# A nanobody against a PIN domain protein

Let's begin with the surface our binder covers. It is mostly helical, with short loops alongside, and it mixes leucines, methionines and alanines with polar and charged residues. It belongs to a putative nucleic acid-binding protein from Nitrosomonadales that contains a PIN domain.

Here is the target: MPAKAFIDTNIVIYSLGPNSAKATLAAPLFADHPTISTQVLSETANVARKKLAMPLSEIGKLLAMLEATCRVEIVTPATMHRALDISGRHGFSWFDSLIVASALEAGCDALYTEDLQHGQVLEGKLTVTNPFSV

And here is the starting nanobody: QVQLQESGGGLVQPGGSLRLSCAASGSISEIYMIGWYRQPPGKQREWVATILDFGYKNYADSVKGRFAISRDNAKNTVYLQMNDLKPEDTAVYYCNAIAPGSSSWGQGTQVTVSS

Numbering runs sequentially along each chain, with no antibody scheme. Every structure, and every verdict on binding, is computed rather than measured. Each candidate is built on the working design, the best so far, and compared with it. Our starting point has no reliably predicted position on the target.

## Tyr32Val + Leu52Ala + Tyr56Arg + Ile98Met

Against the working design, Tyr32Val + Leu52Ala + Tyr56Arg + Ile98Met loses on predicted affinity. These changes span all three binding loops, the CDRs, shrinking two side chains and adding a charge. Neither design docks convincingly, so contacts cannot tell us why.

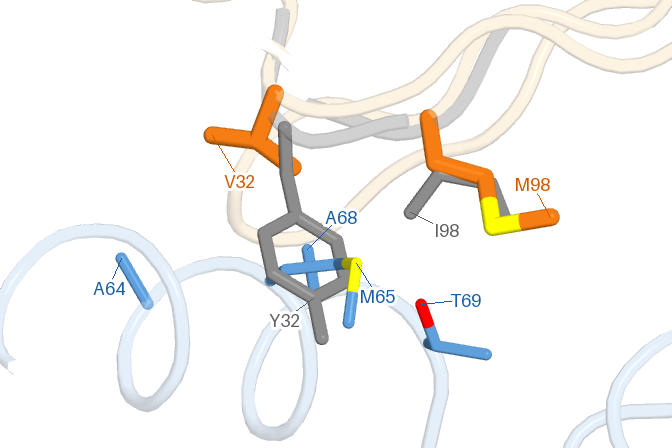
Ile98Met and Tyr32Val near target Met65, Ala68 and Thr69, with the old binder laid onto the new pose, old side chains gray, new ones orange and target residues blue. The close-ups each come from a single predicted structure, whose polar contacts are dashed; the description keeps to bonds found in a majority of the models.

## Tyr56Leu + Gly101Leu

The Tyr56Leu + Gly101Leu candidate is predicted to bind less tightly than the working design. Leucine replaces an aromatic ring in CDR2 and a flexible glycine in CDR3, and the pose remains uncertain.

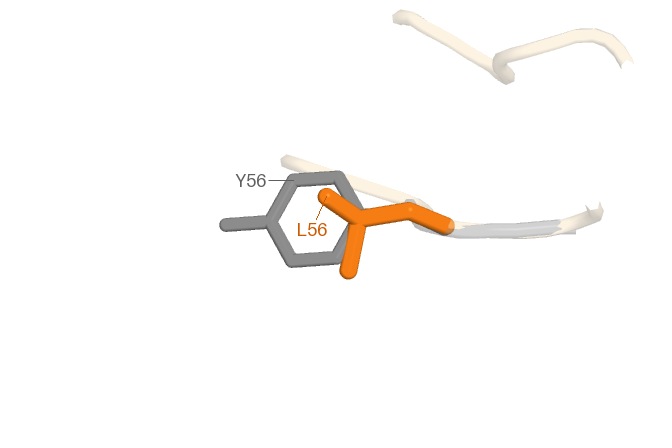
Tyr56Leu, with the old binder laid onto the new pose and no target residue close enough to draw.

## Asp53Gly + Phe54Ala

With Asp53Gly + Phe54Ala, predicted binding moves downward. CDR2 gives up a charge and a ring together, and we have no trustworthy pose to show which matters.

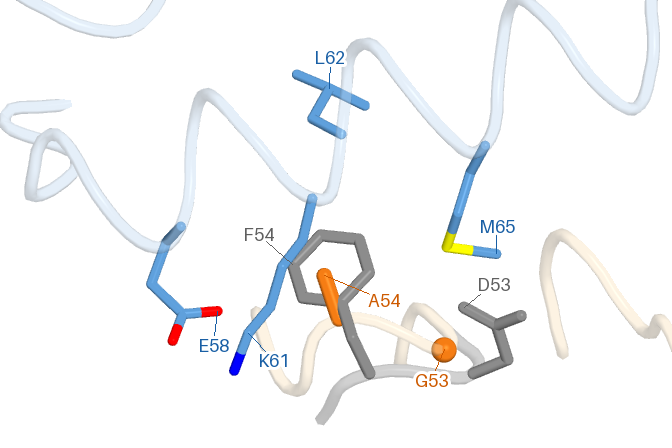
Phe54Ala and Asp53Gly near target Glu58, Lys61, Leu62 and Met65.

## Phe54Gln + Ile98Val

When Phe54Gln + Ile98Val enters the working design, modelled binding declines. The same CDR2 ring becomes a polar amide, while a CDR3 side chain shortens. Again the docking is too uncertain to interpret.

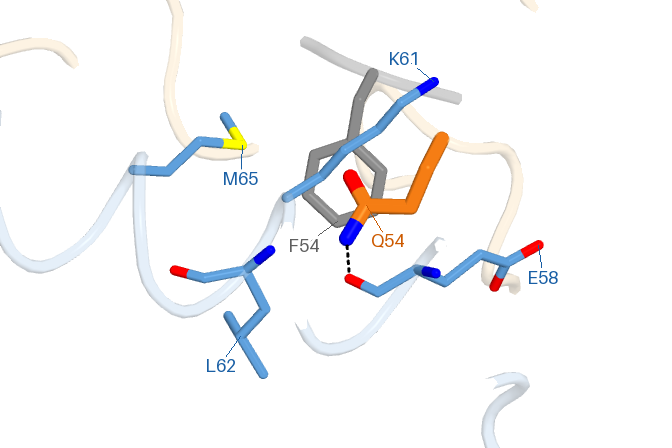
Phe54Gln near target Glu58, Lys61, Leu62 and Met65.

## Tyr56Asn + Ile98Val

The predicted effect of Tyr56Asn + Ile98Val on binding is negative. Both changes, in CDR2 and CDR3, remove nonpolar surface, though no dependable contacts link that to the result.

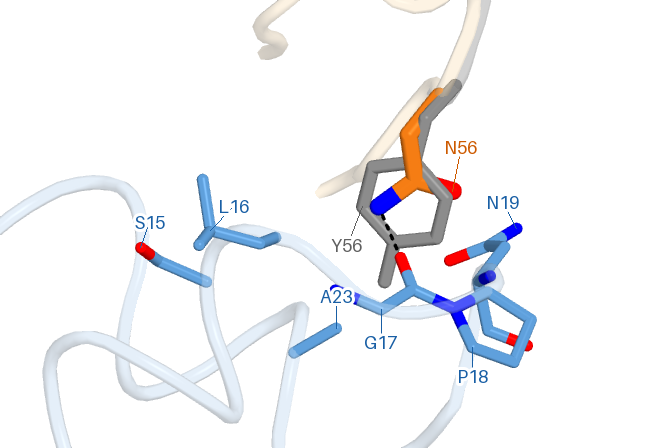
Tyr56Asn near target Leu16, Gly17 and Pro18, with the old binder laid onto the new pose.

## Asp53Met + Ile98Met + Ala99Met + Pro100Gln

The Asp53Met + Ile98Met + Ala99Met + Pro100Gln candidate loses predicted affinity. Long, flexible side chains enter CDR2 and CDR3 without settling the pose. We still hold the starting sequence.

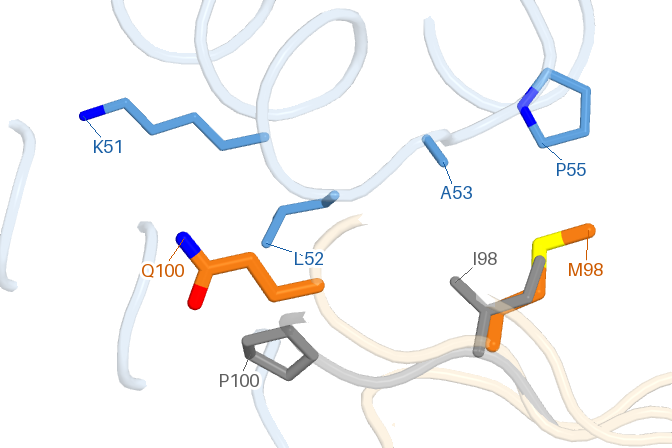
Ile98Met and Pro100Gln near target Lys51, Leu52, Ala53 and Pro55, with the old binder laid onto the new pose.

## Asn58Val

Against the working design, Asn58Val wins on predicted affinity. Now we have a pose to read, in which the CDR2 valine brushes target Leu16 and Gly17. A nonpolar side chain may suit that leucine, but such light contact hardly explains the gain. We carry Val58 forward.

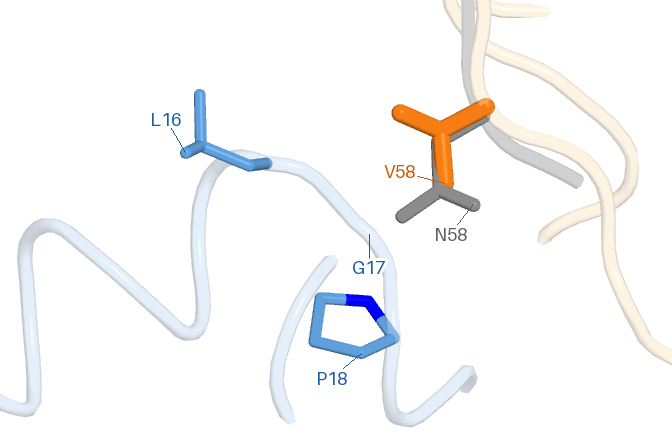
Asn58Val near target Leu16, Gly17 and Pro18.

## Met33Arg + Val58Asn

The Met33Arg + Val58Asn candidate is predicted to bind far less tightly. Binder Met33, in CDR1, lay lightly against target Ser15, Ala27 and Met65, plausibly a poor place for a charge. But we also undo the valine, so either change could be why the pose becomes unreliable.

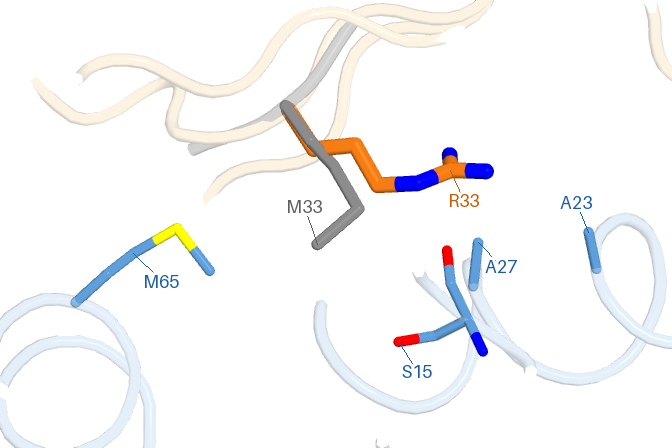
Met33Arg near target Ser15, Ala23, Ala27 and Met65, with the variant laid onto the earlier pose.

## Glu30Lys + Tyr56Trp + Ala99Gly + Pro100Ala

With Glu30Lys + Tyr56Trp + Ala99Gly + Pro100Ala, predicted binding moves upward. Binder Tyr56 rested on target Met54. The larger tryptophan keeps that contact, reaches target Leu52 and hydrogen-bonds to the backbone of target Leu16. In CDR3, positions 99 and 100 trade a light touch on target Ala31 for one around target Ala68. Position 30, in CDR1, makes no lasting contact either way.

The pose shifts, too. Binder Tyr32 and Met33 settle on target Met65, with the tyrosine also reaching target Ala68. Framework Tyr37 leaves target Thr24, and framework Trp47 leaves target Gly17 and Pro18. The new tryptophan is a tempting explanation, but all four changes arrive together, and we keep them all.

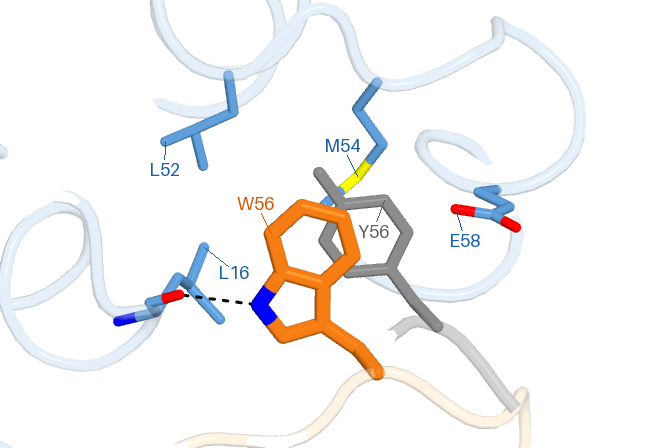
Tyr56Trp near target Leu16, Leu52, Met54 and Glu58.

## Ile34Thr + Gly101Gln

When Ile34Thr + Gly101Gln is introduced, modelled binding improves. Position 34, in CDR1, has no steady contact before or after. Binder Gly101 grazed target His33, Ala68 and Thr69, and the glutamine grazes only the histidine. These contacts don't explain the gain. Both changes join the working design.

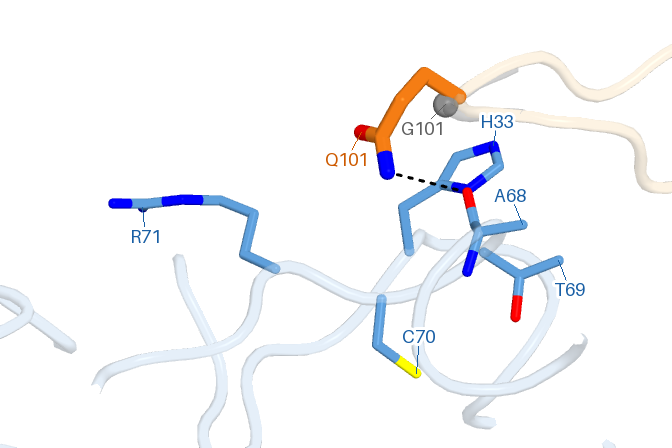
Gly101Gln near target His33, Ala68 and Thr69.

## Tyr32Gln

The predicted effect of Tyr32Gln is strongly negative. The CDR1 tyrosine lay across target Met65, Ala68 and Thr69, and glutamine no longer reaches the threonine. Binder Trp56 also loses target Leu52, and binder Ile98 loses target Thr69, although binder Val58 gains target Gly17. Since this change comes alone, we can infer that the broad ring suits this helix better and may steady other contacts.

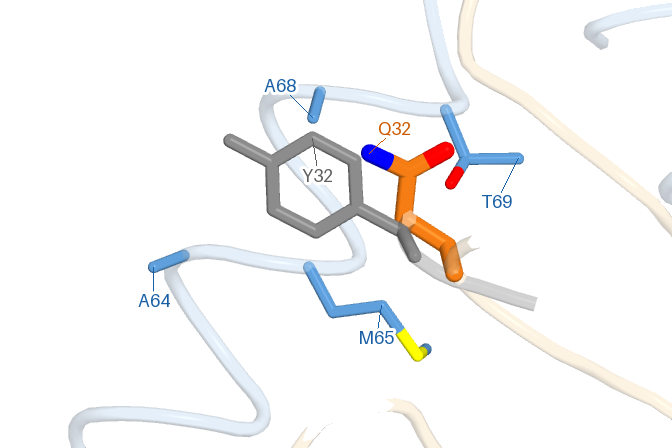
Tyr32Gln near target Met65, Ala68 and Thr69.

## Tyr32Trp + Gln101Asn

The Tyr32Trp + Gln101Asn candidate loses a great deal of predicted affinity. No credible pose remains. Tryptophan may be too bulky for the tyrosine's place on the helix, but we also shorten the glutamine that grazed target His33, so the cause stays open.

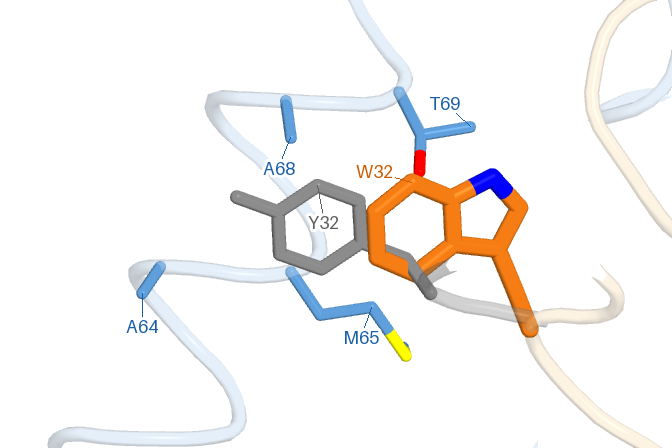
Tyr32Trp near target Met65, Ala68 and Thr69.

## Met33Arg + Val58Asn + Gly99Ala + Gln101Gly

Against the working design, Met33Arg + Val58Asn + Gly99Ala + Gln101Gly loses heavily on predicted affinity. The binder sits differently. Its Met33 nestled against target Phe30 and Met65, whereas arginine meets target Ala23 and hydrogen-bonds to the backbone of target Gly17. Position 58 goes from packing on target Leu16 to skimming it and target Leu52 and Met54. Positions 99 and 101 lose their faint contacts. So a new hydrogen bond need not pay, perhaps because nonpolar packing is sacrificed.

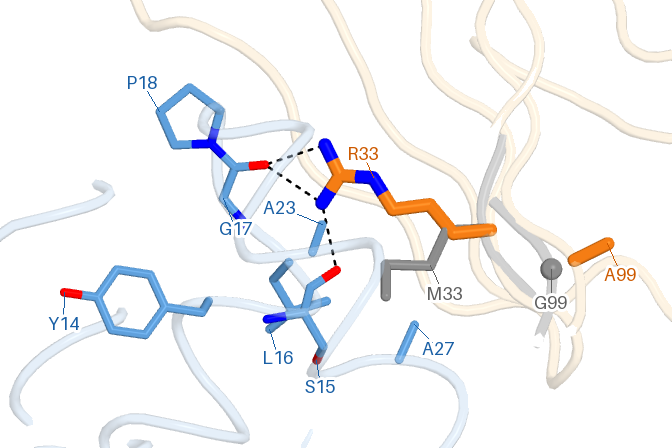
Met33Arg and Gly99Ala with target Ser15, Gly17, Ala23 and Ala27, the old binder laid onto the new pose.

## Val58Asn + Ile98Leu

The Val58Asn + Ile98Leu candidate is predicted to bind far more tightly. Where valine packed on target Leu16, asparagine hydrogen-bonds to that residue's backbone. In CDR3, isoleucine lay on target Ala31 and Thr69, while leucine, branching farther out, lies on target Phe30 and Thr69.

The pose shifts. Binder Trp47 leaves target Ala27 for target Leu16, Gly17 and Pro18, and binder Met33 lets go of target Phe30 and Met65. Notice that valine beat asparagine earlier, so the value of position 58 probably depends on the surrounding sequence and pose. We keep both changes, unable to divide the credit.

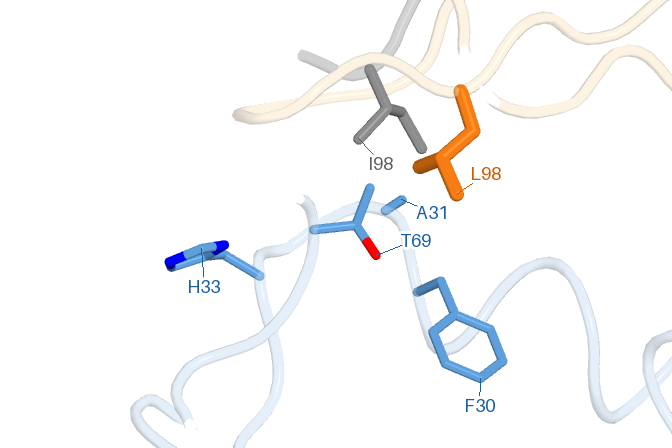
Ile98Leu near target Phe30, Ala31, His33 and Thr69.

## Phe54His + Ser103Val

With Phe54His + Ser103Val, predicted binding moves sharply downward. Binder Phe54 rested on target Glu58, Lys61 and Leu62, and binder Ser103, in CDR3, on target Ala31. Now the pose is uncertain. Polar histidine may suit the leucine and those long carbon stems less well, or valine may crowd the alanine.

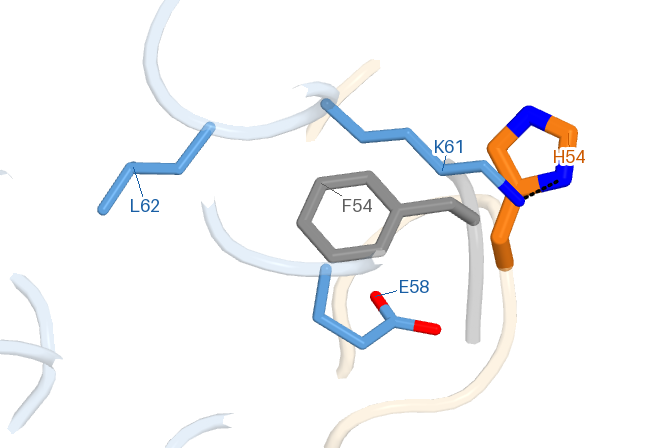
Phe54His near target Glu58, Lys61 and Leu62.

## Leu52His + Phe54Asn + Tyr59Ile + Ser103Asn

When Leu52His + Phe54Asn + Tyr59Ile + Ser103Asn is introduced, modelled binding declines steeply. Binder Leu52 sat against target Leu16 and Met65, and both it and binder Phe54 turn polar, plausibly weakening CDR2's hydrophobic packing. We also alter binder Tyr59, which brushed target Pro18, and the serine on target Ala31. No reliable pose survives, and we cannot single out a cause.

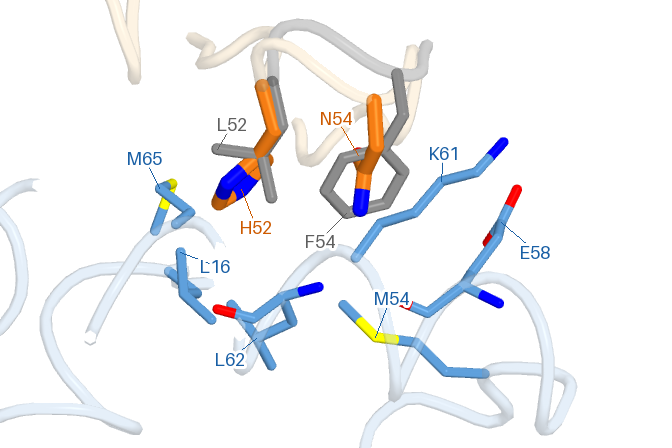
Leu52His and Phe54Asn near target Leu16, Glu58, Lys61, Leu62 and Met65, with the variant laid onto the earlier pose.

## Tyr59Pro + Ala100Thr

The predicted effect of Tyr59Pro + Ala100Thr is strongly negative. Proline gives up the light contact with target Pro18. The backbone of binder Ala100 hydrogen-bonded to target His33, but threonine merely skims that histidine and target Ala68 and Thr69. Binder Trp47 loses target Leu16 and Pro18, and binder Leu52 loses target Met65, though binder Tyr37 regains target Thr24. Either a rigid proline or a branched threonine could be distorting the fit.

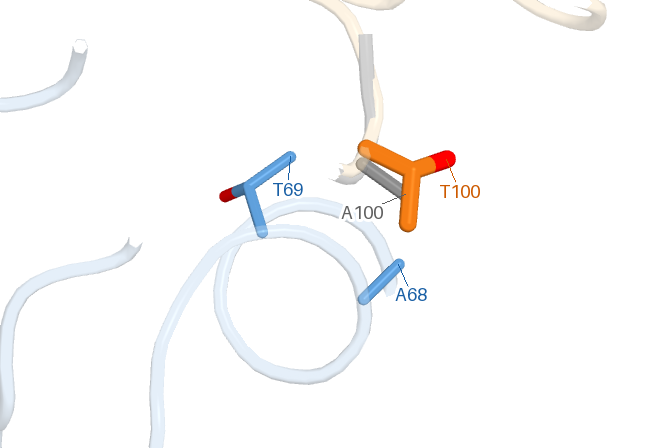
Ala100Thr near target Ala68 and Thr69.

## Tyr32Asp

The Tyr32Asp candidate suffers a large loss of predicted affinity. A short, charged side chain replaces the ring on target Met65, Ala68 and Thr69, and the binder no longer docks convincingly. As with glutamine, the likely reason is lost packing, perhaps worsened here by burying a charge.

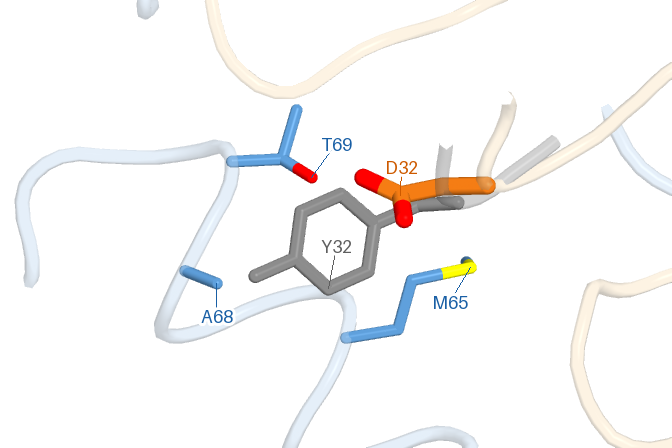
Tyr32Asp near target Met65, Ala68 and Thr69.

## What this target wants

Our best design is the one that emerges from Val58Asn + Ile98Leu: QVQLQESGGGLVQPGGSLRLSCAASGSISKIYMTGWYRQPPGKQREWVATILDFGWKNYADSVKGRFAISRDNAKNTVYLQMNDLKPEDTAVYYCNALGAQSSSWGQGTQVTVSS

It differs from the start by Glu30Lys + Ile34Thr + Tyr56Trp + Ile98Leu + Ala99Gly + Pro100Ala + Gly101Gln. It is predicted to bind far better, with a confidently modelled interface.

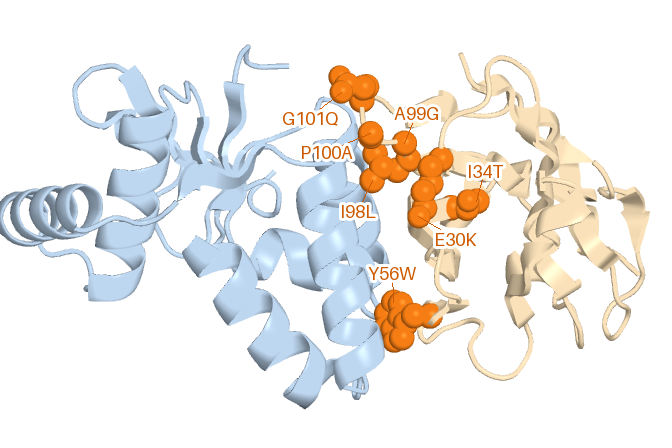
The whole final complex, target pale blue and binder pale orange, with side chains that differ from the start as orange spheres.

The predictions favor aromatic and nonpolar side chains across this surface. The clearest case is binder Tyr32, on target Met65, Ala68 and Thr69. In CDR2, they favor Leu52 against target Leu16 and Met65, Phe54 against target Glu58, Lys61 and Leu62, and Trp56 against target Leu16, Leu52, Met54 and Glu58. Binder Leu98 covers target Phe30 and Thr69, while framework Trp47, never varied, spreads over the target from Leu16 to Thr24.

Polar contacts complete the modelled fit. Binder Asn58 offers an amide to the backbone of target Leu16, the backbone of binder Trp47 bonds to target Ser20 and Thr24, and that of binder Ala100 bonds to target His33. Small side chains appear to suit binder positions 100 and 103, the latter beside target Ala31.

Above all, the predictions argue against glutamine or aspartate at binder position 32. More tentatively, because these changes never come alone, they discourage tryptophan at 32, arginine at 33, polar replacements at 52 and 54, proline at 59, and larger side chains at 100 and 103.